Side-chain choices for a minibinder against a Phenylobacterium general stress protein

A phenylalanine set between two glycines on a loop was the most distinctive residue of this site, which also took in nearby strands and a helix bearing both hydrophobic and charged side chains. The target was the general stress protein FMN-binding split barrel domain-containing protein from Phenylobacterium sp.

Target sequence: MTKASNNGEAVQKLLWGAIAERGAGMLSLTKSGLHAQPMLAIAERRCNRLWFVARRDSELAREIGDGGCCAFVYQDGDLMASISGALHLAEDRHRLARYWSAKVAAWAPEGPKDPRLTLLRMDCVDAEVWLAGFGLSKFVWEIAGPGGRPQPLLDLADRAHATLH

The starting binder, an 84-residue helical miniprotein: SEQEEREFRQLAAVAIVEFKRILRRGGYVLTPEVLEEIRELLREFREYLGDEFGEFLDVFERFIRQNFTEDQTRILVEVVEEFR

This is the structural model for those sequences.
Amino acid sequence: MTKASNNGEAVQKLLWGAIAERGAGMLSLTKSGLHAQPMLAIAERRCNRLWFVARRDSELAREIGDGGCCAFVYQDGDLMASISGALHLAEDRHRLARYWSAKVAAWAPEGPKDPRLTLLRMDCVDAEVWLAGFGLSKFVWEIAGPGGRPQPLLDLADRAHATLH
Amino acid sequence: SEQEEREFRQLAAVAIVEFKRILRRGGYVLTPEVLEEIRELLREFREYLGDEFGEFLDVFERFIRQNFTEDQTRILVEVVEEFR
């Protein structure tokens, strides 16, 4: 495995692990006038997805429509990220129950069986990641390429290197 | 090369951010469990860095000495020495 491939694996593992541990961030629809909304992300790294518990009657949920380009902005200490993708309403009561935790309960006091709650699914496409704790380093990669496959990080790492100069 | 130096800095930055996350999860107390997570991190980055791992340990030890109390530094440096 090349060093650029190792960098990509390391950065992706860091980002997905950080979100899984502390998933709070700001979610916005790219073509909406609605300000970004605070949301708790639930990470599904294997499918490059983030999931959010939301009220189906919220303005965010109503504005999604048939799906929408979105961004999830994330910060955890020295790690900062902007993840882009597509956001969908995803009625899945089994998954909602499976994802339920004390952290989710703090964000959704209605409880896991309240019919007003639904899931939002974000299919992640690309991200920019910044690491500040050892100088400022920037990484850019496409999470999903044409056909839904991740592109090799080597190409994205070269762009990130140029940016860091 | 400049590319090699940039790639090294990227991996080092990731390792340091992961290290800080380990400490936070442990409440900033260096329990045996926290120290074992740090060892796991160093083993992972030994694989990523290969021949450059020695240079990373120097950087990491310097970071420790600049950011921790004398008692914490002593404990953490002993872990670093296990990998030299």
């Amino acid at each position: 495995m090349t060093k650029a491939s190792n960098n990509g694996e390391a950065v992706q593992k860091l980002l997905w692990g950080a979100i899984a541990e502390r998933g709070a961030g700001m979610l916005s629809l790219t073509k909406s006038g609605l300000h970004a909304q605070p949301m708790l992300a639930i990470a599904e790294r294997r499918c490059n997805r983030l999931w959010f518990v939301a009220r189906r009657d919220s303005e965010l949920a109503r504005e999604i429509g048939d799906g929408g380009c979105c961004a999830f902005v994330y910060q955890d200490g020295d790690l900062m990220a902007s993840i882009s993708g597509a956001l969908h309403l995803a009625e899945d009561r089994h998954r909602l129950a499976r994802y339920w935790s004390a952290k989710v309960a703090a964000w959704a006091p209605e409880g896991p069986k309240d019919p007003r709650l639904t899931l939002l699914r974000m299919d992640c496409v690309d991200a920019e990641v910044w690491l500040a704790g050892f100088g400022l380093s920037k990484f850019v990669w496409e999470i999903a390429g044409p056909g839904g496959r991740p592109q090799p990080l080597l190409d994205l790492a070269d762009r990130a290197h140029a940016t860091l100069h | 090369s400049e590319q090699e130096e940039r790639e090294f800095r990227q991996l080092a930055a990731v390792a340091i951010v992961e290290f800080k996350r380990i400490l936070r999860r442990g409440g900033y107390v260096l329990t045996p469990e926290v120290l074992e997570e740090i060892r796991e991190l160093l083993r992972e980055f030994r694989e990523y860095l290969g021949d450059e791992f020695g240079e990373f340990l120097d950087v990491f030890e310097r970071f420790i000495r600049q950011n921790f109390t004398e008692d914490q530094t002593r404990i953490l440096v002993e872990v670093v020495e296990e990998f030299r």

Every structure and binding verdict here came from computation rather than experiment. Each candidate was made from, and compared with, the best design so far, called the template.

With A13H applied to the binder's first helix, predicted binding was enhanced. Ala13 had touched only target Leu131. Histidine kept that contact, reached Ala132, Phe134, Leu136 and Ser137, and hydrogen-bonded to Ser137 and the backbone of Ala132 and Phe134. Binder Phe63 also came against Phe134. A ring with polar nitrogens probably suited a loop offering both packing surface and backbone partners. This became the template.

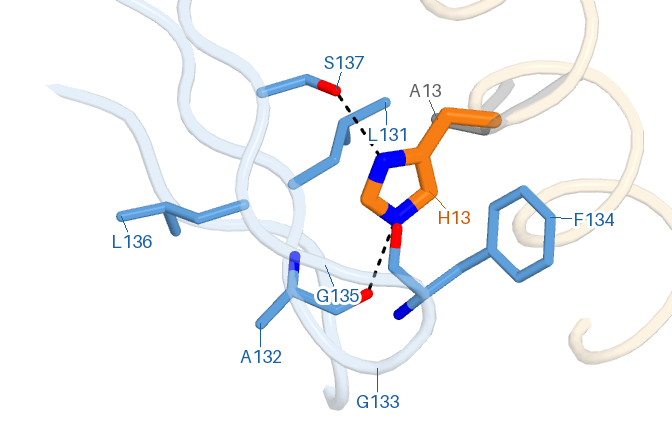
A13H beside target Leu131 to Ser137, with the old side chain gray, the new one orange and target residues blue. Only one of the repeated predictions is pictured each time, with dashes for its possible hydrogen bonds; the description keeps to bonds found in a majority of the models.

Bearing E7L, T31N and V80I, the binder was predicted to bind more strongly, and all three were carried forward. Glu7 had rested against target Lys3, whereas leucine covered Ala4 as well. Positions 31, in a loop, and 80, in the fourth helix, made no lasting target contact. Added nonpolar packing was a plausible cause, though this candidate did not isolate it.

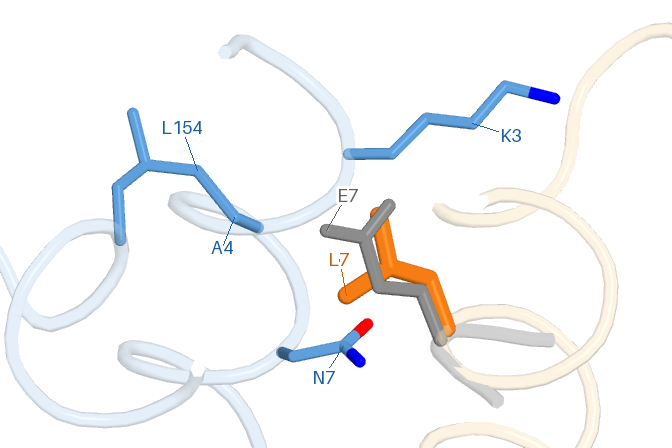
E7L with target Lys3, Ala4 and Asn7.

The computed effect of Y48F and V59I on affinity was detrimental. In the second helix, Phe48 kept the tyrosine's contacts with target Asn6, Glu9 and Ala10, and in the third, Ile59 still met target Phe134. The contacts did not explain the loss.

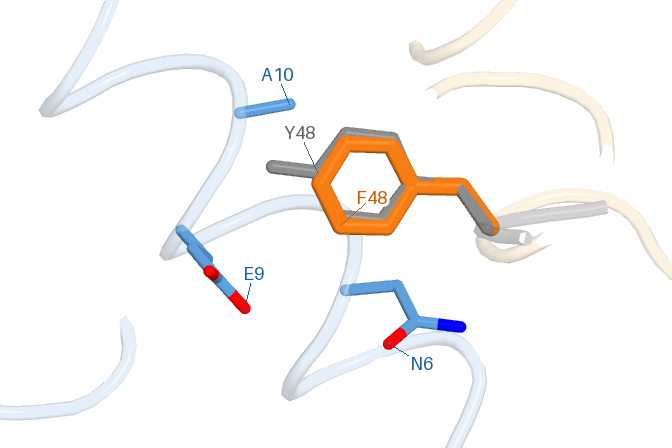
Y48F with target Asn6, Glu9 and Ala10.

With R6K, R21K and E52F applied, modelled binding was greatly reduced. Binder position 6 lost its salt bridge to target Asp158, and position 52 lost its bridge to Lys3. Lys21 paired with target Glu21 and Asp76 but lacked arginine's hydrogen bond to the Gly17 backbone. Conserving charge thus did not conserve contacts, although no single substitution could be blamed.

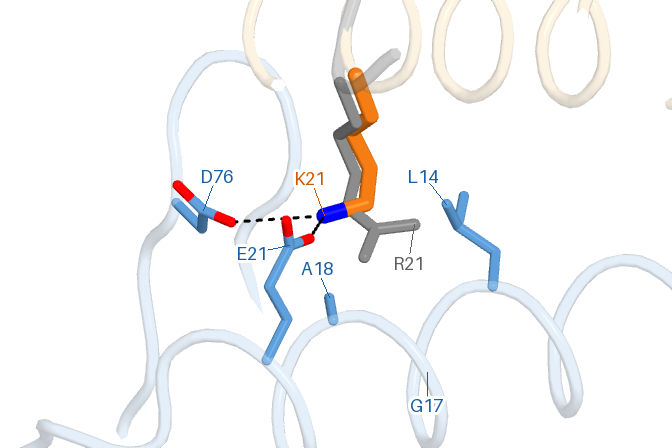
R21K with target Gly17, Ala18, Glu21 and Asp76.

Carrying E18A and E52R, the binder was expected to bind about as strongly, and the template stayed. Ala18 only grazed target Leu14, where glutamate had packed, and Arg52 gave up the bridge to target Lys3. Neither glutamate seemed essential, though a new bridge from binder Arg21 to target Asp76 may have offset the losses.

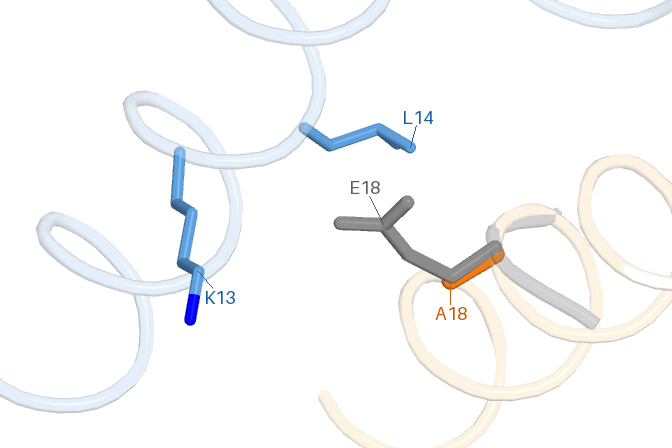
E18A with target Lys13 and Leu14.

The predicted effect of I16V was strongly detrimental. Ile16, on the first helix, had leaned on target Phe134, and valine, one carbon smaller, no longer held that contact. Binder His13 also lost its hydrogen bond to the Phe134 backbone and its packing against Leu136 and Ser137. The isoleucine probably steadied the target loop for the histidine.

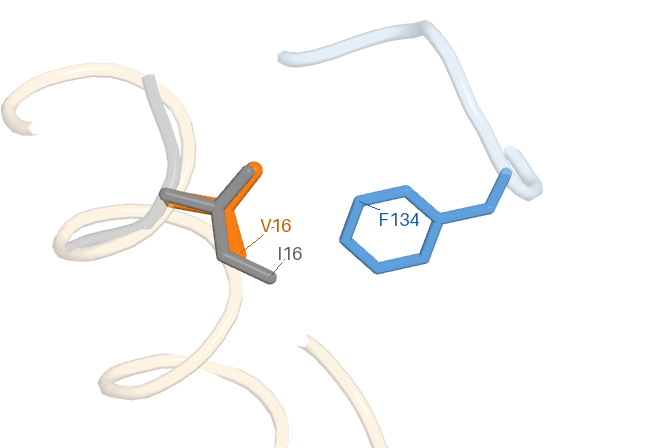
I16V with target Phe134.

With R62E applied, computed binding was roughly maintained, and the substitution was not kept. Neither side chain engaged the target from this third-helix position, which probably explained why a charge reversal mattered so little.

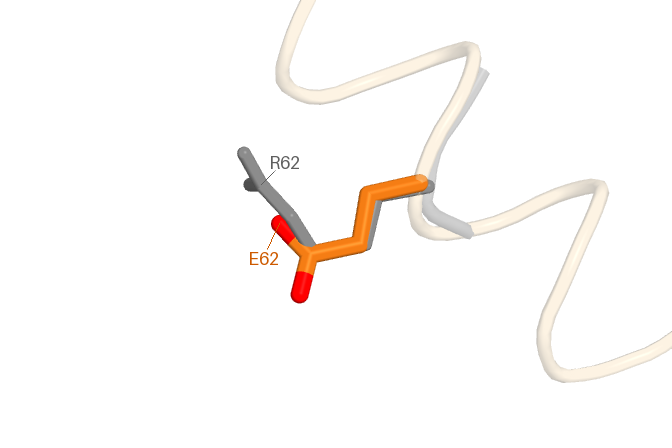
R62E, with no target residue near enough to draw.

Bearing L7I, R21M and Y48S, the binder was predicted to bind less strongly. Ile7 retained only target Ala4. Met21 traded arginine's polar bonds with target Gly17 and Glu21 for packing against Leu14 and Leu79. Ser48 kept its backbone hydrogen bond to target Asn6 but lost the ring's packing along that helix. Any of these could have contributed.

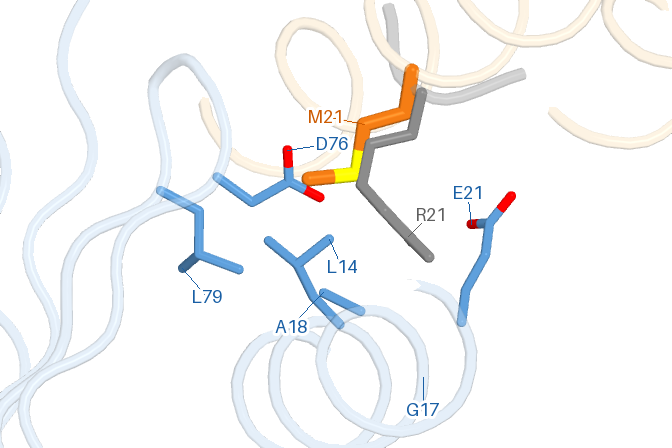
R21M with target Leu14, Gly17, Glu21 and Leu79.

For L11S with F63S, the expected effect on affinity was severely detrimental. Ser11 hydrogen-bonded to target Asn7, where leucine had packed, while Ser63 lost hold of target Phe134. The new bond apparently could not make up for removing two large hydrophobic side chains, which may also have supported the binder's fold.

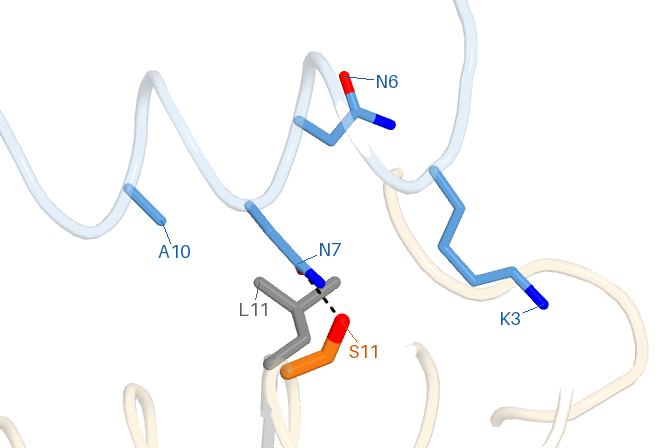
L11S with target Asn6, Asn7 and Ala10.

With R6Y, R25I and E52N applied, predicted binding was reduced. Tyr6 lay against target Leu156 instead of pairing with Asp158, Ile25 touched target Glu21 with no charge to offer, and Asn52 merely brushed target Lys3. Binder Arg21 also lost its bonds to Gly17 and Glu21. Depriving Glu21 of these positive partners was one likely cost.

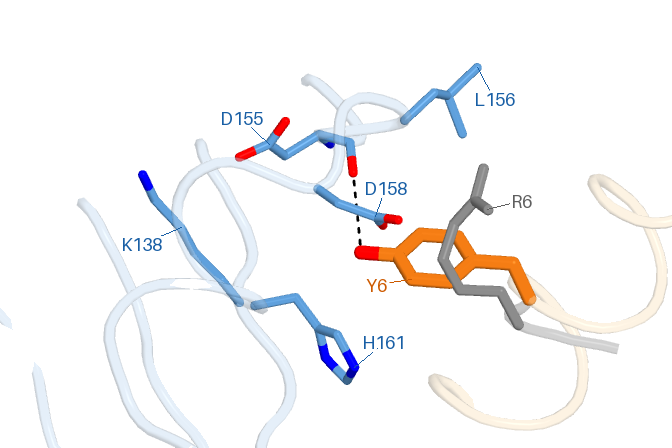
R6Y with target Leu156, Asp158 and His161.

Carrying H13M, V14Y and E52D, the binder was computed to bind far less strongly. It could not be placed reliably on the target, so the new contacts were unknown. Methionine could not have reproduced histidine's hydrogen bonding, and tyrosine may have overfilled the space Val14 occupied among target Ala10, Val11, Leu14, Leu131 and Phe139.

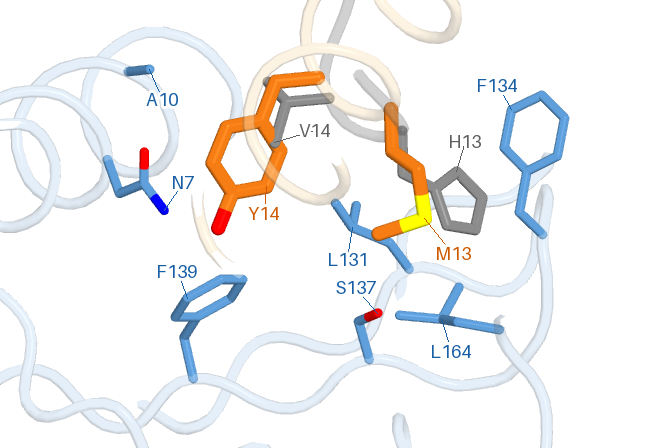
H13M and V14Y with target Ala10, Leu131, Phe134 and Phe139.

The modelled effect of Q3E, L7E and H13A was detrimental. Binder position 3 stayed clear of the target, and the other two reverted to their starting residues. Glu7 lost target Ala4, Ala13 kept only target Leu131, and binder Phe63 left Phe134, consistent with the earlier gains being undone.

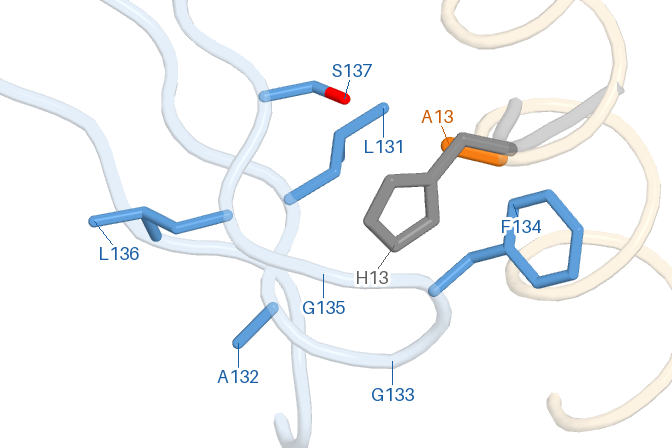
H13A with target Leu131 to Ser137.

With L49F and T69S applied, predicted binding was enhanced, and this candidate became the template. Neither position 49, in the second helix, nor 69, in a loop, held a target contact before or after, and binder Arg24 lost its bridge to target Glu21. The contacts left the gain unexplained, though altered packing within the binder was possible.

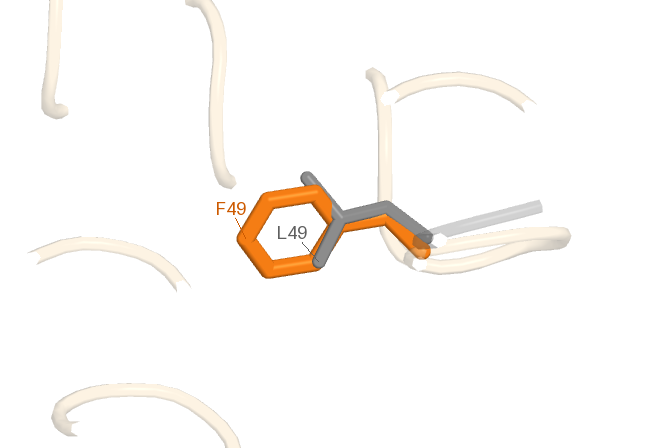
L49F, with no target residue close enough to show.

Bearing L7E alone, the binder was expected to bind less strongly. Leucine had packed against target Ala4, while glutamate lay against Lys3, and binder Gln10 lost its hydrogen bond to target Asn7. This isolated position 7 and suggested that nonpolar packing was worth more there than an acid near a lysine.

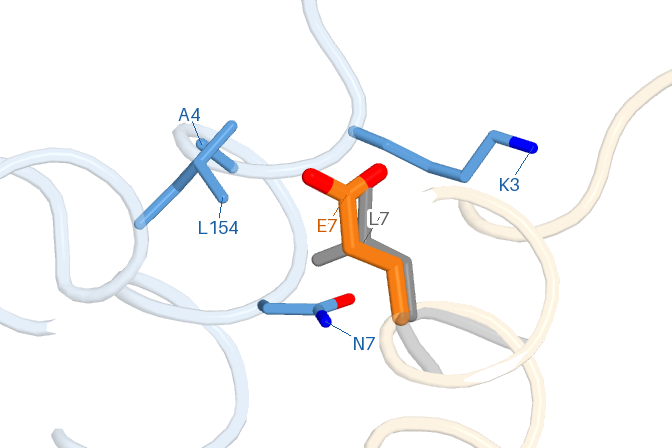
L7E with target Lys3, Ala4 and Asn7.

For L11E with E44Q, the predicted effect was strongly detrimental, and no trustworthy bound arrangement emerged. In the template, Leu11 had rested on target Asn7 and Glu44 had formed a salt bridge with target Lys13. Burying a charge at position 11, removing one at 44, or both could have been responsible.

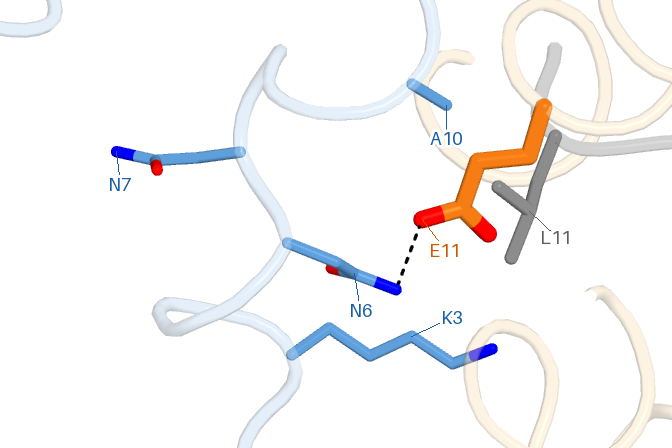
L11E with target Lys3, Asn6, Asn7 and Ala10.

With L7E and H13S applied, computed binding was greatly reduced. Glu7 again exchanged target Ala4 for Lys3. Ser13 kept target Leu131 and a hydrogen bond to the Phe134 backbone but lost histidine's other contacts, and binder Lys20 and Phe63 let go of the same loop. Since L7E alone had cost less, serine was probably too small to stand in for histidine.

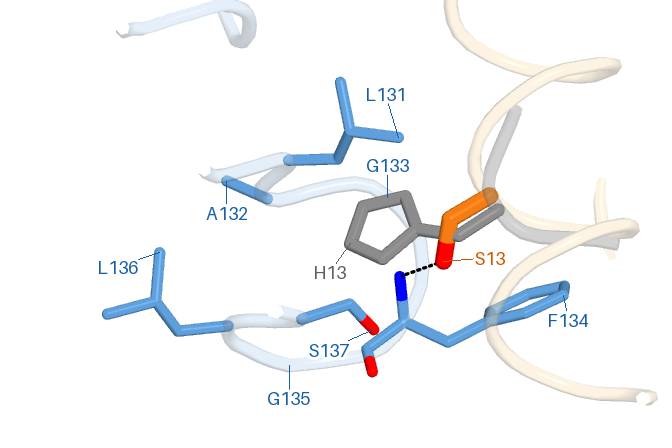
H13S with target Leu131 to Ser137.

The best design overall carried E7L, A13H, T31N, L49F, T69S and V80I. It was predicted to bind far better than the start, with a confidently modelled interface.

Its sequence: SEQEERLFRQLAHVAIVEFKRILRRGGYVLNPEVLEEIRELLREFREYFGDEFGEFLDVFERFIRQNFSEDQTRILVEVIEEFR

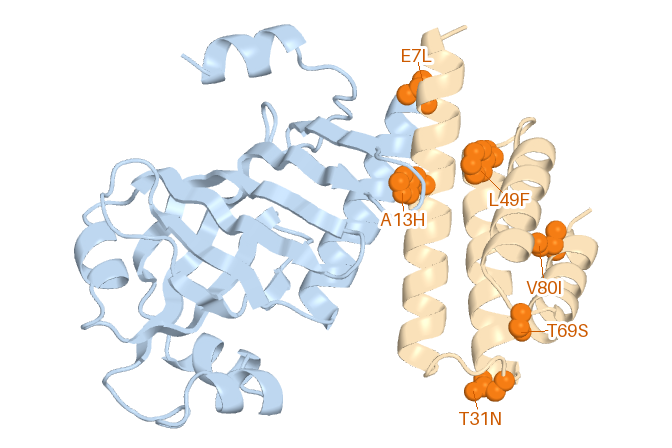
The whole final complex, with the target pale blue, the binder pale orange and side chains that differ from the start as orange spheres.

The predictions favored a binder whose first helix carried most of the interface. At the target's Phe134 loop, they preferred histidine at binder position 13 for packing and hydrogen bonds and isoleucine at 16, with Val59 and Phe63 alongside. Along the target helix they favored leucine at 7. Combined substitutions suggested, less directly, keeping the binder's hydrophobic Leu11, compact Val14 and aromatic Tyr48, an acid at 44 facing target Lys13, and arginines at 21 and 25 facing target Glu21. Binder positions 18, 52 and 62 appeared more tolerant. The changes to avoid were smaller side chains around Phe134, an acid at 7 and, more tentatively, polar residues at 11, bulk at 14 or loss of the arginines opposite Glu21.